User: A methionine sits on a loop near the end of my target's chain, in a site otherwise rich in acidic residues. The target is an EexN family lipoprotein from Flavobacteriales, possibly one domain of it, and the binder is a 90-residue minibinder.

Target: MKFKLFSIFALAIFATSSCSDPDAWDDEKKQVLIDKCDTEIYDCDCYVKTTVEAFPKAQDYNKTLENESANADAVEAYYQKLDGCMTE

Starting binder: DLLQFLNQLIQDIFNQNMNDDNDVRQMRQRLRQMKRRLRRILMILRQKLKKAKSKKQKKKIRMEIKIIRMLIKMVLQILKRLRRQIKKLQ

A model of the two together, with the target as the first chain:
């Protein structure tokens, strides 16, 4: 579990300020995404990675999806990327 | 109607009315072709959404995308359950 945070940390060496953001995706919040992932539809590693990349702050993920009609363009862009994670 | 077809198929799988290996294989092939057609329609709808100019037109296209995404997810769920059923027969 912590090696995934280590891998993200290593990639973000050039953006050290992101390490102090209290809204960053921690292990608990990523586990919520894993638990939500429908394994019948998605590759769940792809699902989590795509979600975190689309919404660098977990708060933004929740706020955007709470009101999809108000955030229609962002929601469509996210779903378009997420559909790339659908199983064959 | 596509939704009626998918609902009947789900019920047939649930009730295990698929008694012949050839029927299951043909159904998987039909579902895979349907998935490819639905993904092609989704691509076309997304291109139309980019070109749409009015809020009313965009809202209609977004609803169509939502329906097509739902149908693709249903096909994927059926395909996965059919794979499990084939594995249990072997």
């Amino acid at each position: 579990m912590k090696f995934k945070l280590f891998s993200i940390f290593a990639l973000a060496i050039f953006a050290t300020s992101s390490c102090s953001d209290p809204d960053a995706w921690d292990d608990e919040k990523k586990q919520v995404l894993i638990d939500k992932c429908d394994t019948e539809i998605y590759d769940c590693d792809c699902y989590v990675k795509t979600t975190v990349e689309a919404f660098p702050k977990a708060q933004d993920y929740n706020k955007t999806l709470e009101n999809e009609s108000a955030n229609a363009d962002a929601v469509e862009a996210y779903y378009q990327k997420l559909d790339g994670c659908m199983t064959e | 109607d596509l939704l009626q077809f998918l609902n009947q198929l789900i019920q047939d799988i649930f009730n295990q009315n698929m008694n012949d290996d050839n029927d299951v294989r043909q159904m998987r092939q039909r579902l895979r072709q349907m998935k490819r057609r639905l993904r092609r329609i989704l691509m076309i709808l997304r291109q139309k959404l980019k070109k749409a100019k009015s809020k009313k037109q965009k809202k209609k296209i977004r609803m169509e995308i939502k329906i097509i995404r739902m149908l693709i997810k249903m096909v994927l769920q059926i395909l996965k359950r059919l794979r499990r059923q084939i594995k249990k027969l072997q």

How do they meet?

Reply: Every structure and outcome here is computed, and none has been checked by experiment. The binder's second and third helices face a target helix bearing Ala72, Asp73, Glu76, Tyr79, Gln80 and Asp83, plus loops bearing Glu40, Ile41 and that methionine, Met86. Binder arginines pair with the acids, while its Ile72 and Leu76 rest against Met86. Each mutant is compared with the parent, the best design so far.

User: What do L42H, R62F and R69S do to the binder?

Reply: The modelled interface deteriorates sharply. In the parent, binder Arg62 forms a salt bridge with target Asp73, and Arg69 forms one with Asp83 while lying against Tyr79. Neither phenylalanine nor serine supplies that charge, which may explain why the mutant has no reliable placement.

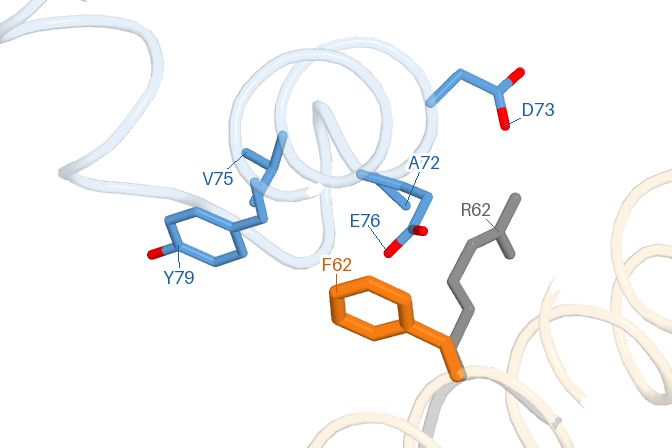
R62F, overlaid on the parent's pose near target Ala72, Asp73 and Glu76, with the old side chain gray, the new one orange and target residues blue. Each close-up shows one of several predicted models, with close polar atoms joined by dashes; a bond that most other predictions lack is treated as absent in the text.

User: How about L42N with K73I?

Reply: Predicted binding is much weaker. Binder Leu42 only grazes target Asp83, while Lys73 lies across Ile41 and Met86. Isoleucine might seem suited to those nonpolar neighbours, but no dependable complex emerges, and the two substitutions cannot be judged separately.

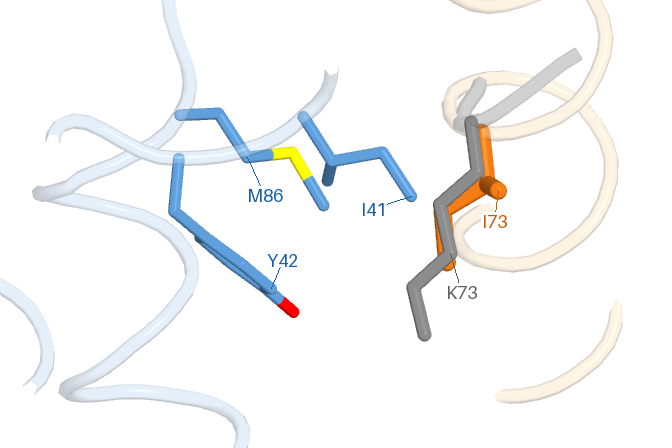
K73I beside target Ile41, Tyr42 and Met86.

User: And R39H with K80T?

Reply: This mutant is predicted to bind far more weakly. Binder Arg39 and Lys80 hydrogen-bond to the backbone of target Asp83 and Thr39, respectively. Shorter side chains may not span those gaps, though the mutant's own contacts are uncertain.

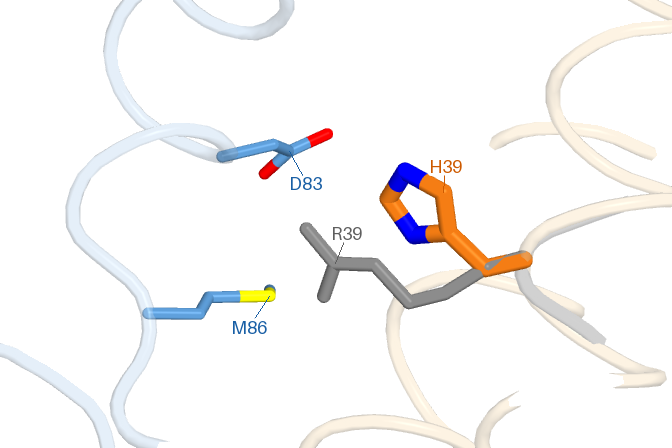
R39H overlaid on the parent's pose, near target Asp83 and Met86.

User: What happens with L42I and R81H?

Reply: They make the modelled interface much worse, leaving no trustworthy pose. Binder Arg81 has a salt bridge to target Glu40, which a shorter, mostly neutral histidine would struggle to keep. The branching of Ile42, less favorable in a helix, could also contribute.

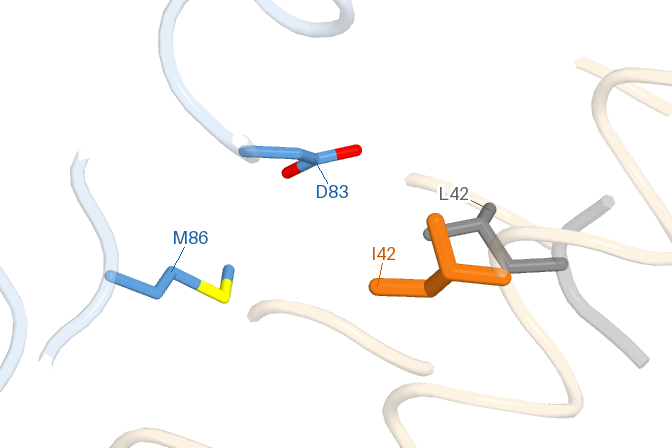
L42I beside target Asp83 and Met86.

User: What about K35Y, R46E and K73V?

Reply: Expected binding weakens greatly. Binder Arg46 pairs with both Glu76 and Asp83 on the target, so glutamate there plausibly turns attraction into repulsion. The model cannot place this mutant firmly, and the changes at Lys73 and the peripheral Lys35 may share the blame.

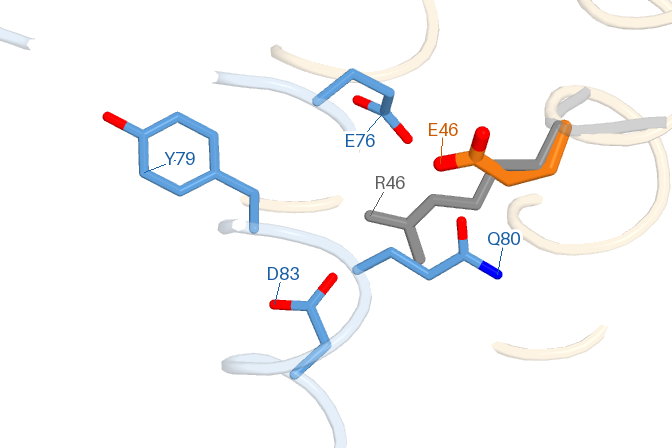
R46E overlaid on the parent's pose, facing target Glu76, Gln80 and Asp83.

User: Suppose the substitutions are R39Y, I65V and R84K.

Reply: The modelled interface deteriorates severely, with no settled arrangement. In the parent, binder Arg39 reaches the target backbone at Asp83, Ile65 touches Glu76, and Arg84 pairs with Glu40. Valine and lysine are conservative replacements, but both have less reach, and tyrosine removes a charge.

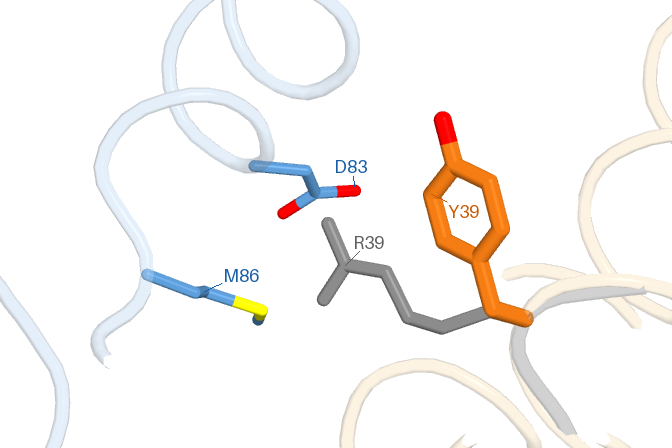
R39Y overlaid on the parent's pose, near target Asp83 and Met86.

User: How do L42I, R46I and L76V fare?

Reply: The binder is predicted to bind more weakly. Its Ile42 now meets target Asp83 and Met86, Ile46 touches Asp83 without arginine's salt bridges, and Val76 contacts Glu40 and Ile41 but leaves Met86. The whole binder shifts: its Lys35 gains hydrogen bonds to Glu40 and Thr87, while Arg62, Ile65 and Arg69 lose packing against the target helix. The new loop contacts apparently fail to compensate.

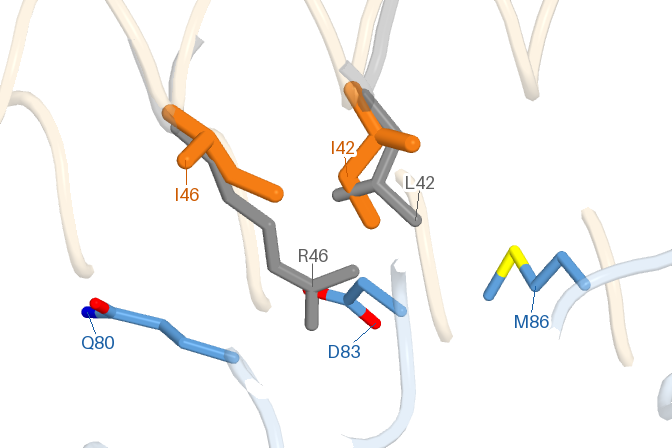
R46I and L42I near target Gln80, Asp83 and Met86, with the old binder overlaid on the new pose.

User: What of R46N with R62Y?

Reply: Predicted binding falls steeply. Binder Asn46 hydrogen-bonds to target Gln80, Tyr62 hydrogen-bonds to Asp73 and lies against Ala72 and Glu76, and Arg69 gains a salt bridge to Glu76. These contacts look reasonable, but both original arginines' salt bridges are gone. Neutral hydrogen bonds may be a poor exchange on so acidic a helix.

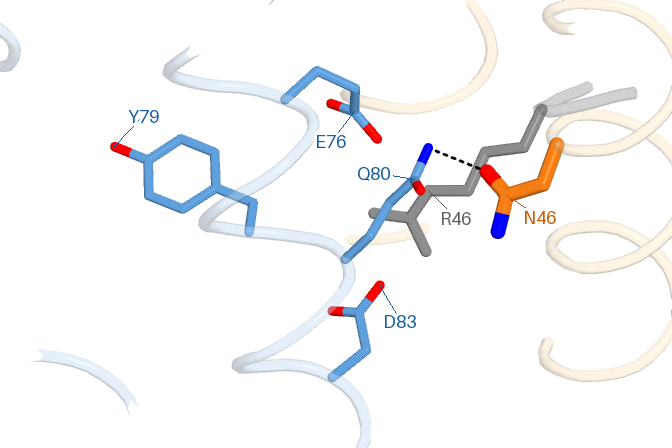
R46N facing target Glu76, Tyr79, Gln80 and Asp83.

User: And I65V with R83F?

Reply: The modelled interface suffers badly. Valine trims the binder side chain touching target Glu76, and phenylalanine cannot reproduce the hydrogen bond from binder Arg83 to the Glu88 backbone. With no credible pose, the cause stays unresolved.

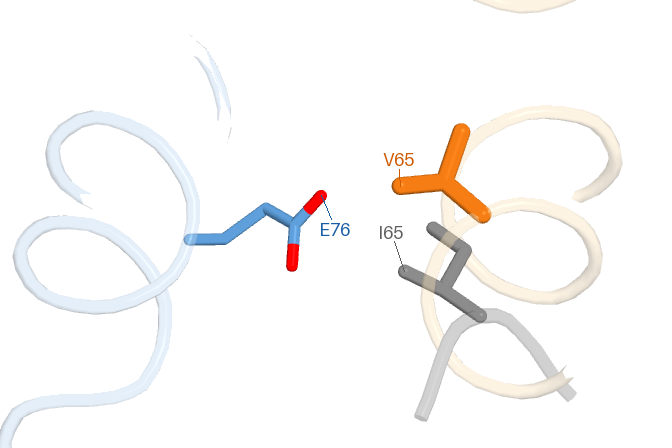
I65V beside target Glu76.

User: What do the aromatics L49Y, Q77F and R81Y do?

Reply: They weaken predicted binding. Binder Tyr49 keeps contact with target Glu76 and adds a hydrogen bond to Asp73, but Phe77 and Tyr81 abandon Ile41 and Glu40. Elsewhere, binder Lys58 replaces Arg62 as Asp73's salt-bridge partner, Lys50 bonds to Gln80 and Arg46 meets Tyr79, while Ile65 and Arg69 lose packing. Letting go of the loop may outweigh the gains.

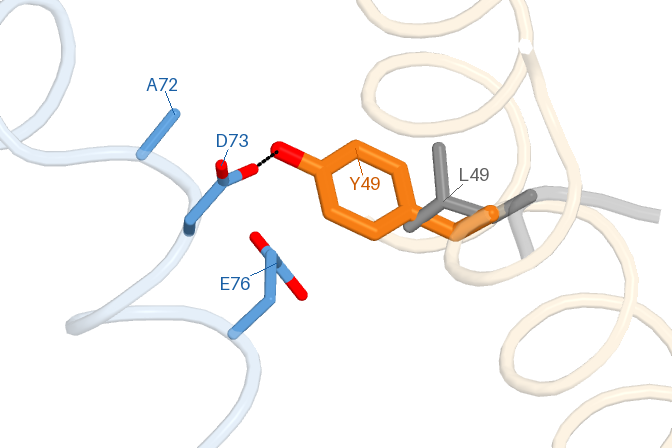
L49Y beside target Ala72, Asp73 and Glu76.

User: How about L42N, R69F and K73Y?

Reply: A large deterioration of the modelled interface follows, and the pose becomes uncertain. Phenylalanine could in principle keep binder Arg69's contact with target Tyr79, but not its salt bridge to Asp83. Tyr73 also brings bulk where lysine lay over Ile41 and Met86.

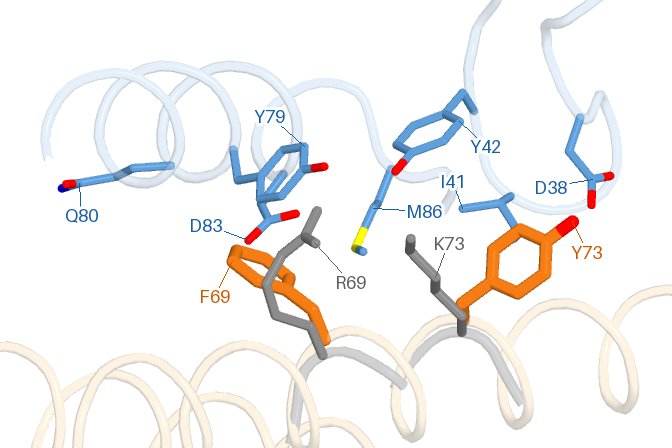
R69F and K73Y overlaid on the parent's pose, near target Ile41, Tyr79, Asp83 and Met86.

User: What about R39H, R62K and Q77D?

Reply: Binding is expected to be far weaker, with no convincing placement. Binder Lys62 retains a positive charge for target Asp73, but His39 may miss the Asp83 backbone. Asp77 replaces a glutamine touching Ile41, and could be repelled by nearby target Asp38 and Glu40.

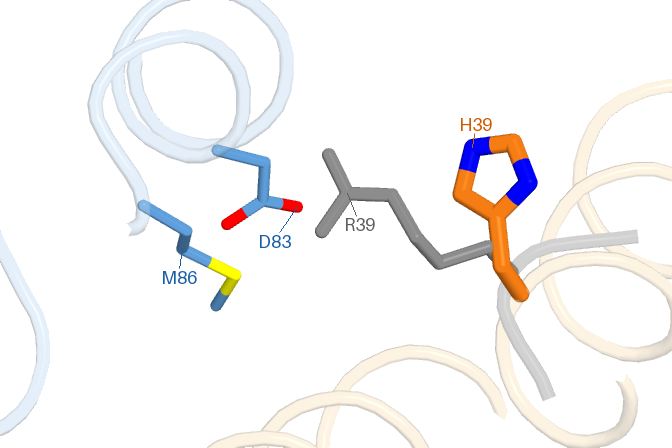
R39H overlaid on the parent's pose, beside target Asp83 and Met86.

User: And L42K with R69Y?

Reply: The modelled interface worsens drastically. Binder Lys42 offers a charge near target Asp83 as Tyr69 takes one away, yet no secure pose results. Every mutant replacing Arg69 fares badly, suggesting that it matters, though each also changes Leu42.

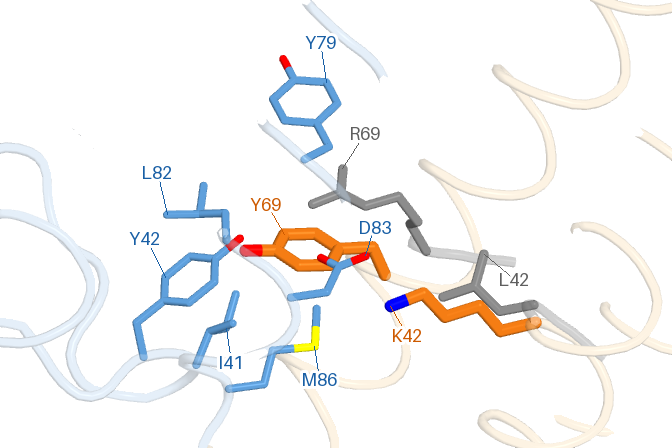
R69Y and L42K overlaid on the parent's pose, near target Tyr79, Asp83 and Met86.

User: What comes of L42R, L76Y and K80R?

Reply: Much weaker binding is predicted. Binder Leu76 fits against target Ile41 and Met86, where tyrosine may be too bulky, and arginine may not copy Lys80's bond to the Thr39 backbone. The complex is too uncertain to check, but extra positive charge alone is apparently not enough.

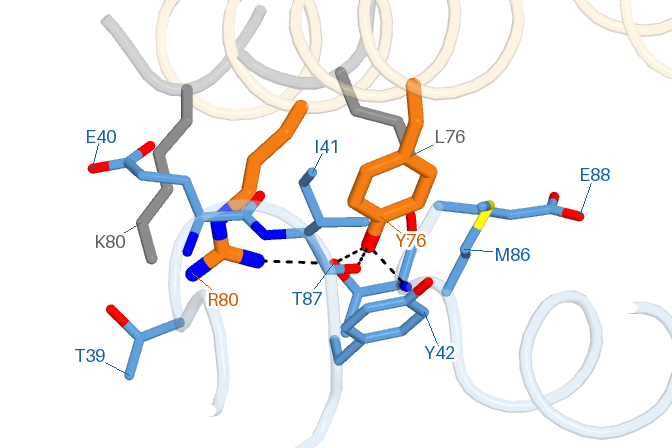
L76Y and K80R near target Thr39, Glu40, Ile41 and Met86.

User: How do R46I, L49Y and K73H turn out?

Reply: Together they greatly degrade the modelled interface. Binder position 46 gives up its salt bridges, position 49 grows beside target Glu76, and position 73 gains a ring beside Ile41. Without a reliable pose, contacts cannot identify a culprit.

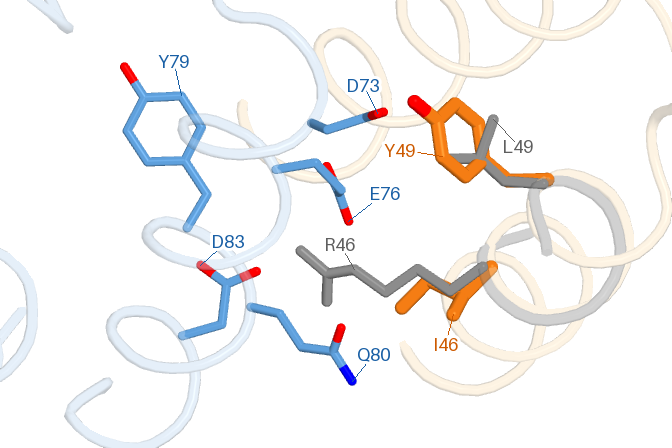
R46I and L49Y overlaid on the parent's pose, facing target Asp73, Glu76, Gln80 and Asp83.

User: What about R46I, I65L and L79I?

Reply: The modelled interface improves, and this mutant becomes the parent. Binder Ile46 rests against target Gln80, Leu65 only brushes Glu76, and position 79 still makes no lasting contact. Meanwhile binder Leu42 settles against Asp83, and Arg69 gains a salt bridge to Glu76, perhaps taking over Arg46's role. That bridge also appears with R46N and R62Y, so it cannot be the whole explanation. No single substitution can be credited, but Arg46 is dispensable here.

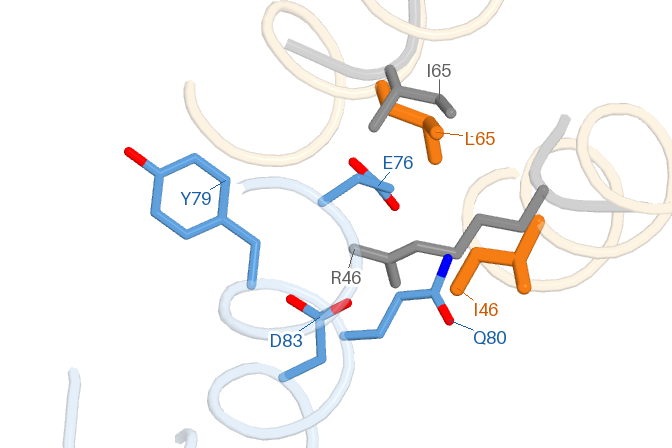
R46I and I65L near target Glu76, Tyr79, Gln80 and Asp83.

User: And K73H with R83K?

Reply: This mutant is predicted to bind more tightly, so both substitutions are kept. Binder His73 preserves lysine's contact with target Ile41 and adds a hydrogen bond to Tyr42. Neither arginine nor lysine at binder position 83 holds the target steadily in this background. Binder Arg81 regains its Glu40 salt bridge, while Arg39 loses its backbone bond. The histidine's bond is a plausible contributor, although K73H also appears in a poor mutant, so context seems to matter.

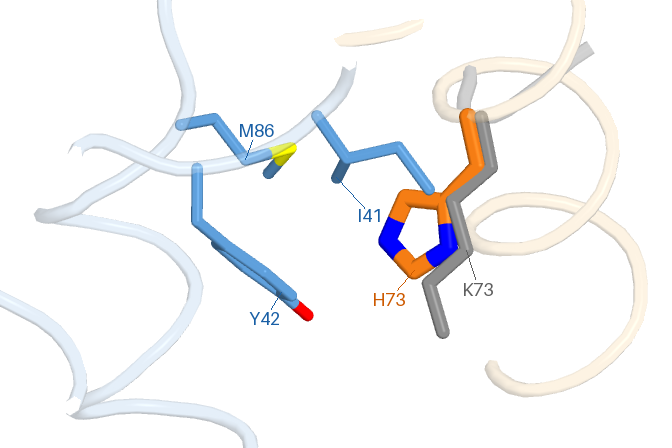
K73H beside target Ile41, Tyr42 and Met86.

User: Which design is best overall?

Reply: The one carrying R46I, I65L, K73H, L79I and R83K. Its modelled interface is confident and improves on the starting one.

Final binder: DLLQFLNQLIQDIFNQNMNDDNDVRQMRQRLRQMKRRLRRILMILIQKLKKAKSKKQKKKIRMELKIIRMLIHMVLQIIKRLKRQIKKLQ

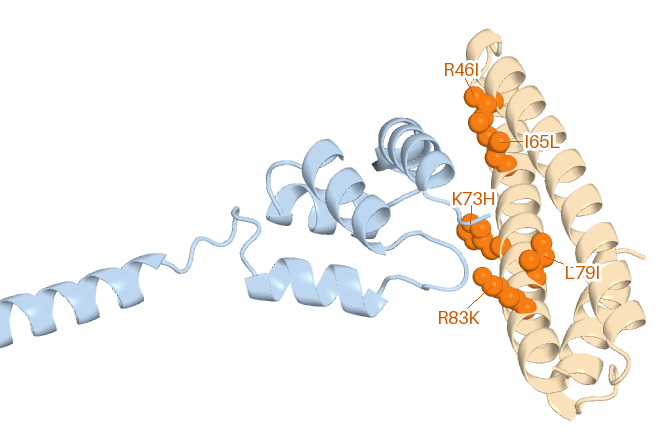
The final complex, with the target pale blue, the binder pale orange and side chains that differ from the start as orange spheres.

User: What does this target want from a binder?

Reply: The predictions favor long, positive side chains facing its acids: binder Arg62 at target Asp73, Arg69 at Glu76 and Asp83 beside Tyr79, and Lys80, Arg81 and Arg84 around Glu40. They also favor aliphatic packing, with binder Ile72 and Leu76 over Met86, and Leu42, Ile46 and Leu49 along the target helix. Beside target Ile41, binder His73 and Gln77 combine packing with hydrogen bonds to Tyr42 and Asp38, respectively.

They disfavor replacing binder Arg62, Arg69 or Arg81, adding acids at 46 or 77, exchanging Leu42, resizing Leu76, and introducing phenylalanine or tyrosine across this face. Every mutant combines substitutions, so these preferences are inferences from groups of changes.